Antibody mutations against a Peptoniphilus DUF1659 domain-containing protein

The target is a DUF1659 domain-containing protein from Peptoniphilus: MAVNVNDKKIMLKTVTSNTNPDGTVKKRSITVRNIDNNATNDSLYALSKGVGSLVDGSLASSSKITEEVFEEQA

The starting antibody Fv has a heavy chain (HC) and a light chain (LC), each numbered sequentially: VH: QVQLVQSGAEVKKPGASVKVSCKAFGYTGLFSIVHWVRQAPGQGLEWVGWILPNNGDTRYAQKFQGRVTMTRDTSISTAYMELSRLRSDDTAVYYCARFEVSYNEISASWGQGTMVTVSS VL: DIQMTQSPSSVSASVGDRVTIACQASQYISNNLNWYQQRPGKAPQLLIYAASNLQSGVPSRFSGSGSGTDFTLTINSLQPEDFATYYCQQRYNSPYTFGGGTKLEIK

The predicted pose of the binder on its target:
């Protein structure tokens, strides 16, 4: 039984954080889909900085998420 | 380059509602956010709120909370702002501004503005 | 709310001059500061995001600097199209408040 990767999807998870007036920390998580499979880590980090600059807070983390869909070969 | 076209000017009486539309053409960004900003005649800019087209999440300035609703219809690339219980100090030009990001580049486009006049 | 104070409120200058506009936040906002240009009768346009990054298509005579609470927009060698009103805006916390504006007028 042969199994192939039929589809590969890359997503970028960006987390921003900012401090509320009462001193507590608030975080926001944003996932960007439709990332080019050839995107470099440097370009993905730059994209996270861009996302962070459009929403409130400071960039807290940038993560690449890879999903590979397996299918049985017919 | 993204182009934004807003709905036309509105004249309303106090207590009514207005819904302004903002249709986007030519967008290519991987992530976007739509801000609504108003400007009373002869005055500066005031932030009303934003909406994330990707999931519909919103944030409103506290002074508008309870009177403003921002929505979007992704099938026609259009954002909406509805402001209810209008009063004369809501008279302003209402702008939509769409910010987009792709990898190393941020761009912003503004609609032409929609004049909303509230008079008795 | 975070208050944004711009200075000066207006400035008269000639084509070719160098102009500096200041923006001060009432609390720490990191670099979460945008600059906008608004010509009379027109919508605002983004000039600078995250304190110092030029928006694509903005001439290099514009620059931004600062972090924390004190920020500066500088225009080198003014051109006729630069006579407009300039606004700063913080995006650190809602509401994302604007400064009161600085009107740049031809001398």
């Amino acid at each position: 039984m042969a199994v192939n990767v039929n589809d590969k999807k890359i997503m970028l998870k960006t987390v921003t954080s900012n401090t509320n007036p009462d001193g507590t920390v608030k975080k926001r998580s944003i996932t960007v889909r439709n990332i080019d499979n050839n995107a470099t880590n440097d370009s993905l980090y730059a994209l996270s900085k861009g996302v962070g600059s459009l929403v409130d807070g400071s960039l807290a983390s940038s993560s690449k998420i890879t999903e590979e869909v397996f299918e049985e070969q017919a | 380059q993204v182009q934004l076209v807003q709905s036309g000017a509105e004249v309303k009486k106090p207590g009514a509602s207005v819904k302004v539309s903002c249709k986007a053409f030519g967008y290519t960004g991987l992530f976007s956010i739509v801000h609504w900003v108003r400007q009373a005649p002869g005055q500066g800019l005031e932030w009303v709120g934003w909406i994330l087209p990707n999931n519909g999440d919103t944030r409103y300035a506290q002074k508008f909370q309870g009177r403003v609703t921002m929505t979007r219809d992704t099938s026609i690339s259009t954002a909406y702002m509805e402001l209810s219980r209008l009063r004369s100090d809501d008279t302003a030009v209402y702008y939509c501004a769409r910010f987009e990001v792709s990898y190393n580049e941020i761009s912003a486009s503004w609609g032409q503005g929609t004049m909303v006049t509230v008079s008795s | 709310d975070i208050q944004m104070t711009q200075s000066p409120s207006s400035v008269s200058a000639s084509v070719g001059d160098r102009v500096t506009i200041a923006c001060q936040a009432s609390q720490y906002i990191s670099n979460n500061l945008n600059w906008y240009q608004q010509r009379p009768g027109k919508a605002p346009q983004l000039l600078i995001y995250a304190a110092s990054n030029l928006q694509s298509g903005v001439p290099s005579r514009f620059s931004g600097s600062g972090s924390g609470t004190d920020f500066t927009l500088t225009i080198n060698s003014l051109q006729p199209e630069d006579f407009a009103t300039y606004y700063c805006q913080q995006r650190y916390n809602s509401p994302y408040t604007f400064g009161g504006g600085t009107k740049l007028e031809i001398k």

All structures and binding outcomes here are computed predictions, and none has been measured.

1. Is predicted binding diminished by N to S at LC position 93? Result: No, it is about the same. LC N93 only grazes target N18, and the serine only grazes target D56, so little seems to be at stake. The starting sequence remains the working design.

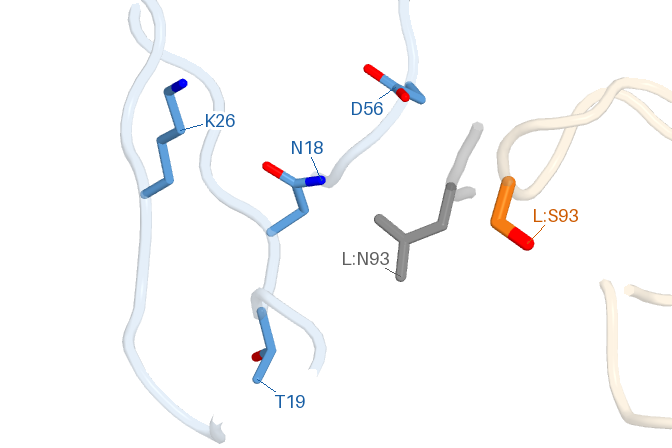
LC N to S at position 93 near target N18, T19, K26 and D56, with the old side chain gray, the new one orange and target residues blue. Dashes in these pictures mark polar contacts in a single prediction; a bond that most other predictions lack is treated as absent in the text.

2. Should you prioritize Y to F at LC position 92? Result: No particular reason; predicted binding is essentially unchanged. Removing the hydroxyl costs only a faint contact with target D56. The working design keeps its tyrosine.

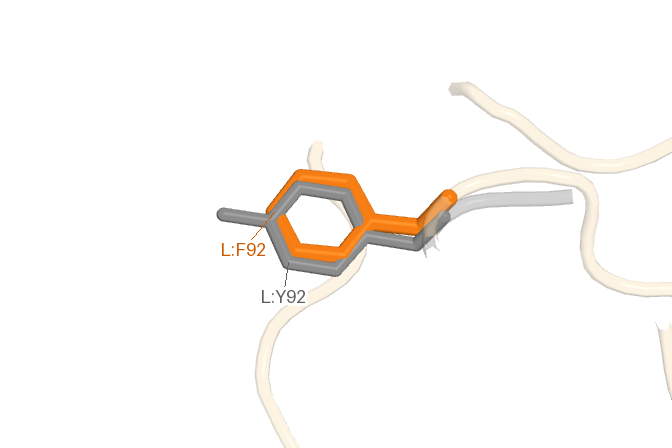
LC Y to F at position 92, with the old binder overlaid on the new pose and no target residue close enough to draw.

3. How would you rate V to Y at HC position 101, Y to L at HC position 103 and Y to R at LC position 92? Result: Most likely harmful to predicted binding, so none is kept. HC Y103 lies against target A39, S43 and L47, whereas leucine finds no stable contact. The bulkier HC Y101 retains target L47, G50 and L54 but loses V51, and HC F99 leaves target L54. LC R92 stays peripheral. Poorer packing along the target helix is a plausible cause, though no mutation is isolated.

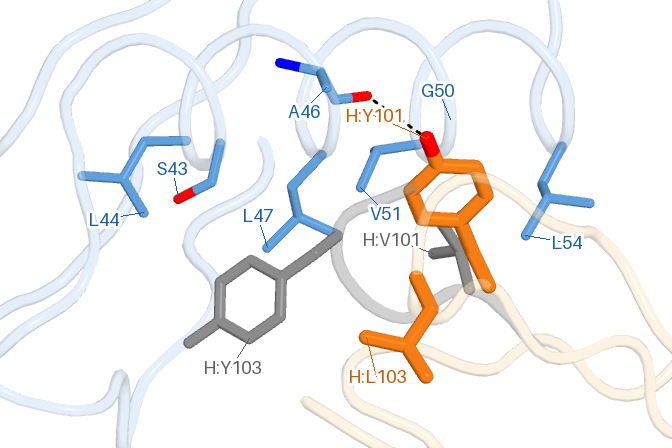
HC V to Y at position 101 and Y to L at position 103, with target S43, L47, G50, V51 and L54.

4. Keep, cut or indifferent: S to I at HC position 102 with Y to T at LC position 92? Result: Indifferent; predicted binding is flat. HC I102 loses the serine's faint contact with target L47, and HC V101 slips off target V51. LC T92 brushes target N18 and G57 as well as D56, without forming a firm contact. The working design stands.

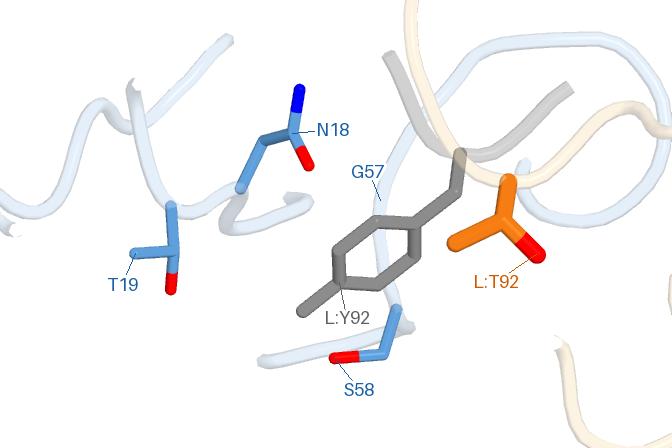
LC Y to T at position 92, with target N18, T19, G57 and S58.

5. Is predicted binding diminished by F to R at HC position 31 with R to F at LC position 91? Result: Yes, greatly, and both are dropped. HC F31 sits in a hydrophobic patch formed by target I30, V32, V51, L54 and V55. LC R91 hydrogen-bonds to the backbone of target S53 and rests against L54. The variant cannot be placed reliably on the target. Burying a charge in that patch and removing a hydrogen-bond donor could each contribute.

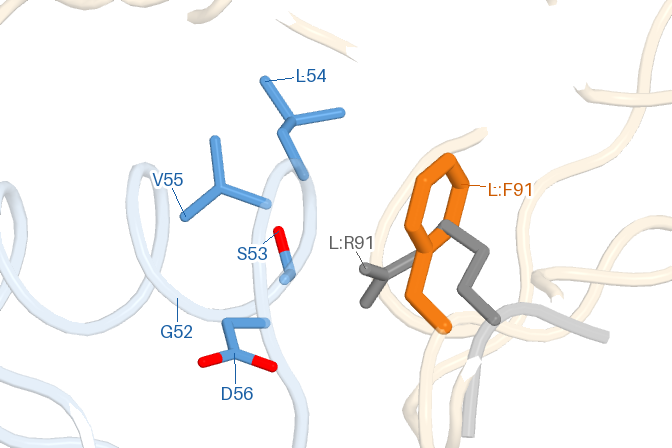
LC R to F at position 91, with target G52 through D56.

6. Should you prioritize R to K at HC position 59? Result: No particular reason; modelled binding holds level. Both side chains form a salt bridge with target D56 while sitting near the positive target K26 and R28. Lysine appears to preserve the same balance of attraction and repulsion, and arginine stays.

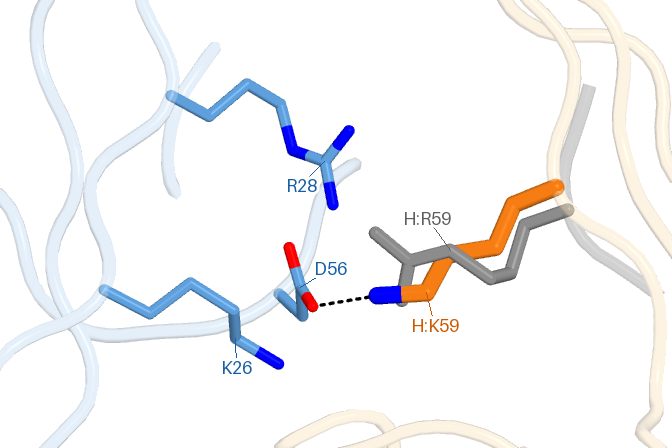
HC R to K at position 59, with target K26, R28 and D56.

7. How does Y to F at LC position 49 rate? Result: Most likely neutral for predicted binding. Neither ring at this framework position makes a lasting target contact here, which may explain why the hydroxyl is dispensable. The mutation is not carried forward.

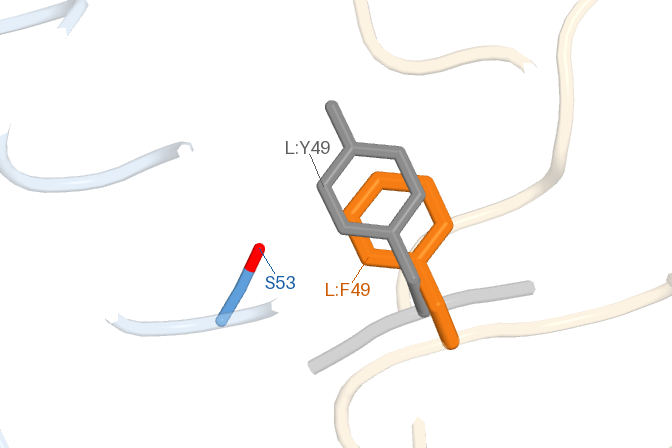
LC Y to F at position 49, with target S53.

8. What is your call on W to Q at position 50, R to D at position 59 and V to Q at position 101, all in HC? Result: Cut; predicted binding is far worse. In the working design, HC W50 leans on target R28, HC R59 pairs with target D56, and HC V101 covers part of the helix. No dependable pose emerges for the variant. Aspartate might repel target D56, and the glutamines give up nonpolar surface, but these effects cannot be separated.

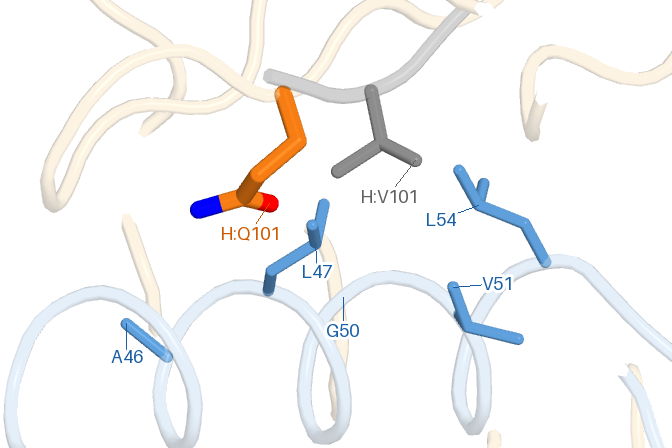
HC V to Q at position 101, with target A46, L47, G50, V51 and L54.

9. Is predicted binding diminished by R to K at LC position 91? Result: No, it is enhanced, and this becomes the working design. Arginine hydrogen-bonds to the backbone of target S53. Lysine instead bonds to the backbones of target G52, V55 and G57 and lies against S53, L54 and V55. Its own backbone also bonds to target G57, while neighbouring LC Y92 gains a bond to the backbone of target T19. Helix ends expose carbonyl oxygens, and the compact ammonium group probably fits among these better than arginine's broad, flat guanidinium.

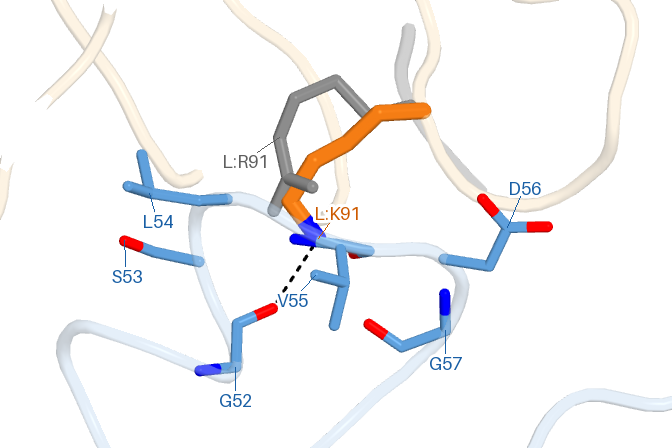
LC R to K at position 91, with target G52 through G57.

10. Should you prioritize F to Y at HC position 31, Y to G at HC position 103 and Y to K at LC position 92? Result: No, set them aside; predicted binding falls sharply. The new pose is too uncertain to read. HC Y31 may push a hydroxyl into the hydrophobic patch. Glycine removes the HC Y103 side chain, which covers target A39, S43 and L47 and now bonds to the backbone of D36. The LC Y92 ring, which rests on target N18, also goes. Any of these could share the blame.

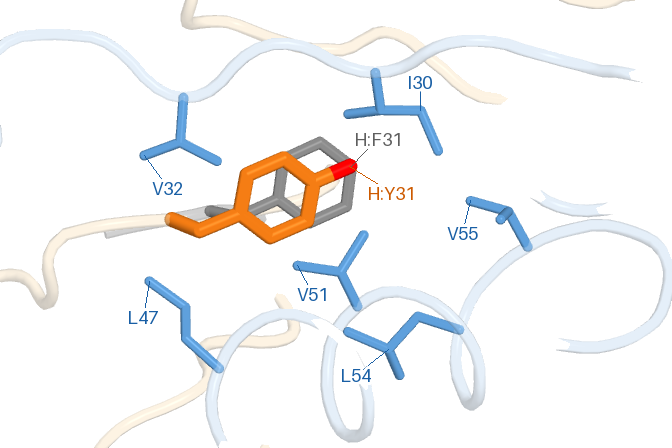
HC F to Y at position 31, with target I30, V32, L47, V51, L54 and V55.

11. How would you rate R to K at HC position 59, I to N at HC position 106 and Y to K at LC position 92? Result: Most likely neutral for modelled binding, so the working design stands. HC K59 keeps the salt bridge to target D56. LC K92 keeps hydrogen bonds to target N18 and T19 but loses the packing on N18 and the bond to G57. HC N106 and LC K91 lose contact with target L54, and LC N93 and Y96 give up hydrogen bonds. The contacts do not explain why these losses cost so little.

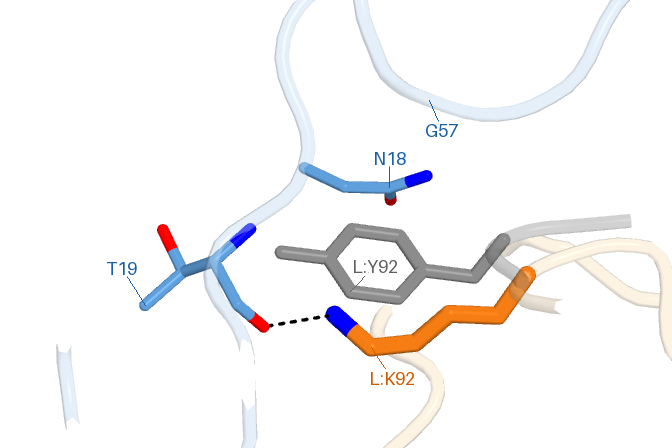
LC Y to K at position 92, with target N18, T19 and G57.

12. Keep, cut or indifferent: L to I at HC position 52 with V to A at HC position 101? Result: Keep; predicted binding improves, and both enter the working design. HC position 52 only skims target I30 before and after. HC A101 retains target G50 and V51 but gives up L47 and L54, and HC I33 also leaves target L54. These losses do not explain the gain. A smaller side chain may let the loop settle more comfortably against the helix, but neither mutation is tested alone.

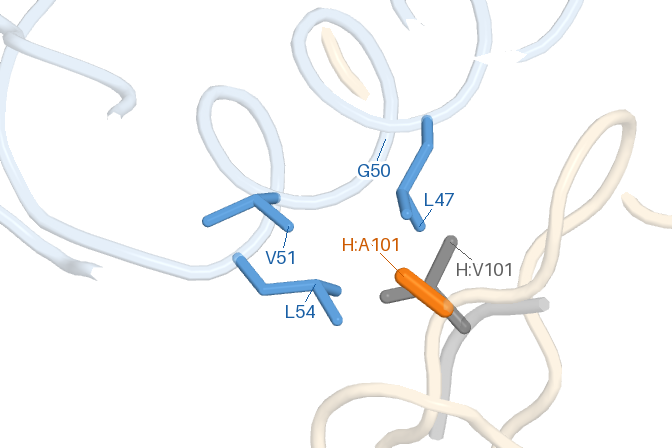
HC V to A at position 101, with target L47, G50, V51 and L54.

13. Is predicted binding diminished by E to W at HC position 100, Y to M at HC position 103 and Y to H at LC position 92? Result: Yes, severely, and none is kept. HC M103 merely brushes target A46, losing the tyrosine's packing and its bond to target D36. LC H92 loses the hydrogen bonds to target N18 and T19. HC W100, like the glutamate, hardly reaches target L54, and packing on target V51, S53 and G57 is lost elsewhere. Both chains seem to loosen their hold.

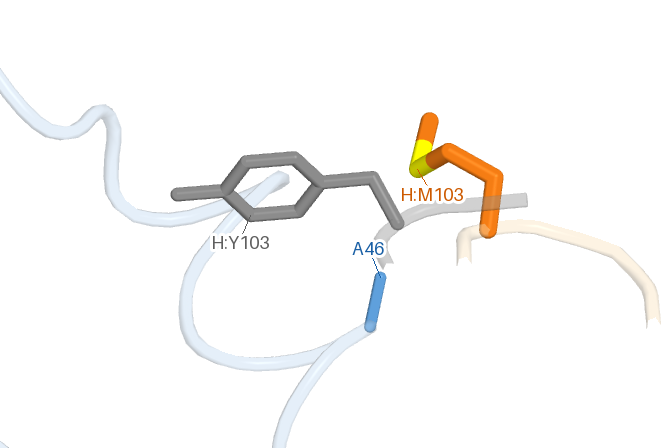
HC Y to M at position 103 near target A46, with the old binder overlaid on the new pose.

14. Should you prioritize P to V at HC position 53, E to D at HC position 100 and Y to R at LC position 96? Result: Yes; predicted binding rises, and all three join the working design. LC Y96 packs and hydrogen-bonds with target D56, whereas arginine forms a salt bridge with it and bonds to the backbone of target L54. LC S94 gains bonds to target D56 and LC Y92 to target G57, although HC W50 leaves target R28 and HC A101 leaves target V51. The mutated HC positions still make little or no contact, so charge pairing is the likeliest explanation, though it is not isolated.

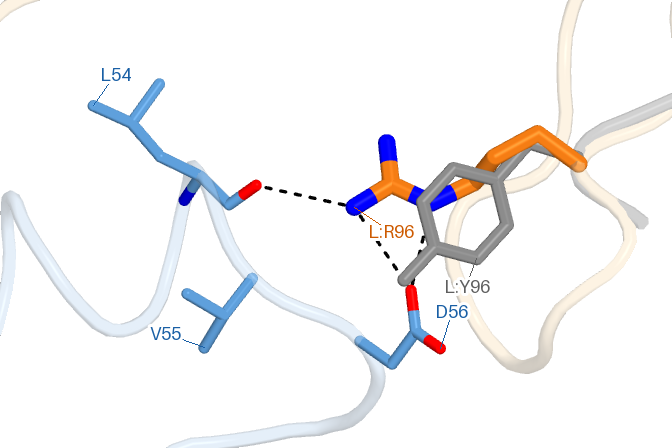
LC Y to R at position 96, with target L54, V55 and D56.

15. How do N to Y at HC position 104, A to S at HC position 108 and N to R at LC position 93 rate? Result: Most likely neutral for predicted binding, and none is adopted. Unlike asparagine, HC Y104 reaches target S43 and A46, bonding to the S43 backbone. LC R93 trades a bond to target K26 for one to the backbone of target T19 and packing against P21. HC position 108 stays out of contact. The added contacts bring no clear benefit, perhaps partly because HC R59 again approaches the like-charged target R28.

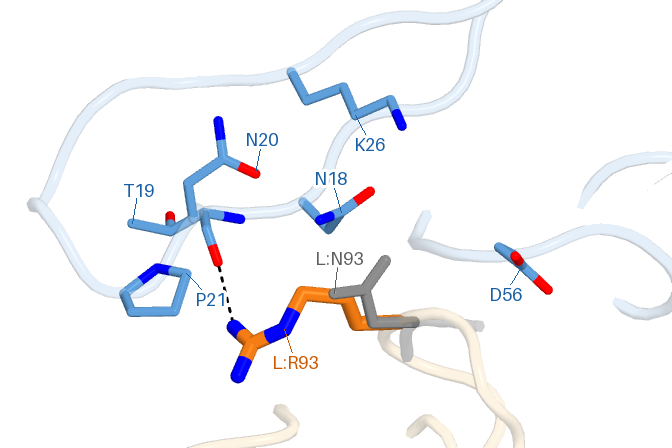
LC N to R at position 93, with target N18 through P21, K26 and D56.

16. What is your call on Y to F at position 103, I to V at position 106 and A to S at position 108, all in HC? Result: Indifferent; predicted binding is flat, and the working design stands. HC F103 loses the bond to target D36 but keeps A39, S43 and L47 and adds I35, suggesting that the ring matters more than its hydroxyl. HC V106 still meets target G50 and L54, HC S108 has no steady partner, and LC Y49 leaves target S53.

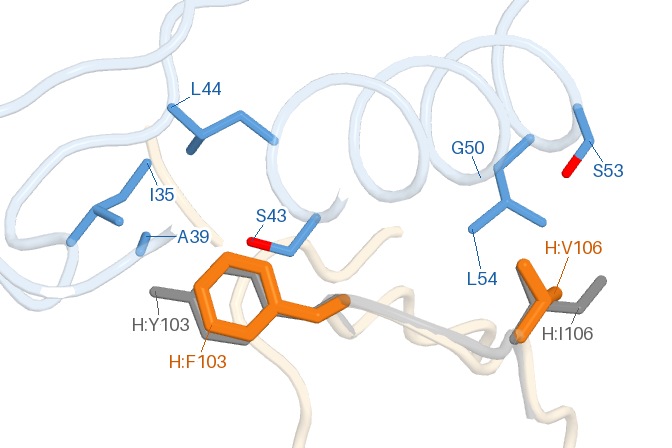
HC Y to F at position 103 and I to V at position 106, with target I35, A39, S43, G50 and L54.

17. Is predicted binding diminished by E to S at HC position 105, Q to L at LC position 55 and N to S at LC position 93? Result: No, it is about the same, and none is carried forward. The first two positions make no stable target contact in either form. LC S93 loses the hydrogen bond to target K26 and only grazes N18 and D56, so that bond appears dispensable.

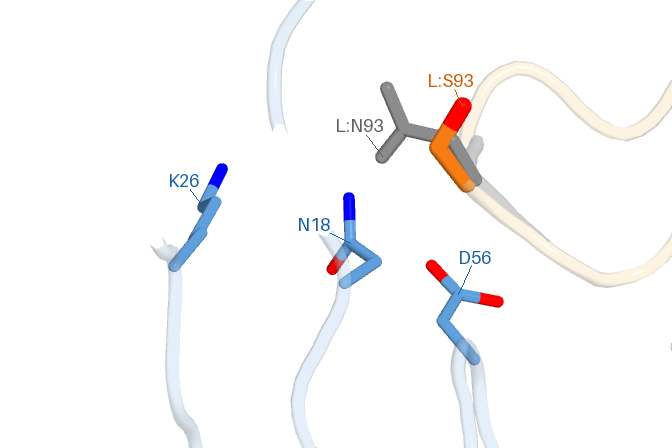
LC N to S at position 93, with target N18, K26 and D56.

The best design overall comes from trial 14 and is predicted to bind far better than the start, with a confidently modelled interface. It carries HC I52, V53, D100 and A101, and LC K91 and R96.

Its sequence is: VH: QVQLVQSGAEVKKPGASVKVSCKAFGYTGLFSIVHWVRQAPGQGLEWVGWIIVNNGDTRYAQKFQGRVTMTRDTSISTAYMELSRLRSDDTAVYYCARFDASYNEISASWGQGTMVTVSS VL: DIQMTQSPSSVSASVGDRVTIACQASQYISNNLNWYQQRPGKAPQLLIYAASNLQSGVPSRFSGSGSGTDFTLTINSLQPEDFATYYCQQKYNSPRTFGGGTKLEIK

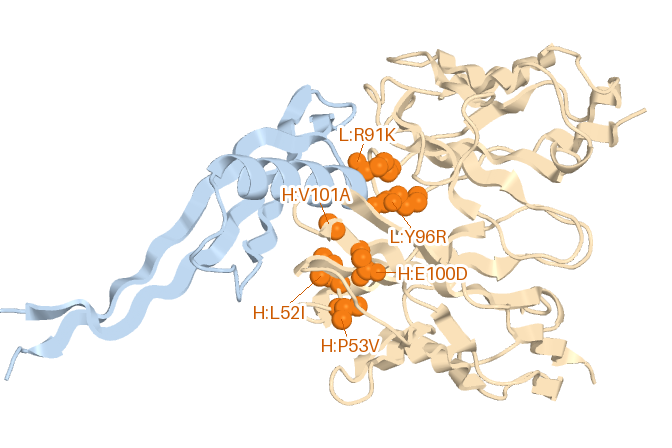
The whole final complex, with the target pale blue, the binder pale orange and side chains that differ from the start as orange spheres.

The predictions favor nonpolar cover for the target's helix. HC F31 occupies the patch between target I30, V32, V51, L54 and V55, while an aromatic ring at HC position 103, Y or F, covers target A39, S43 and L47. HC L30, F99 and I106 complete the surface, with a small HC A101 facing target G50.

Where the helix gives way to a loop, they favor positive hydrogen-bond donors. LC K91, the only improvement shown by a lone mutation, engages the backbones of target G52, V55 and G57. LC R96 pairs with target D56, supported by LC S94. LC positions 92 and 93 are more forgiving, and HC position 59 accepts R or K.

The warnings all come from combined mutations, so they are tentative. The predictions disfavor a charge or hydroxyl at HC position 31, loss of the ring at HC position 103, larger residues at HC position 101, an acid at HC position 59 near target D56, and a nonpolar ring at LC position 91.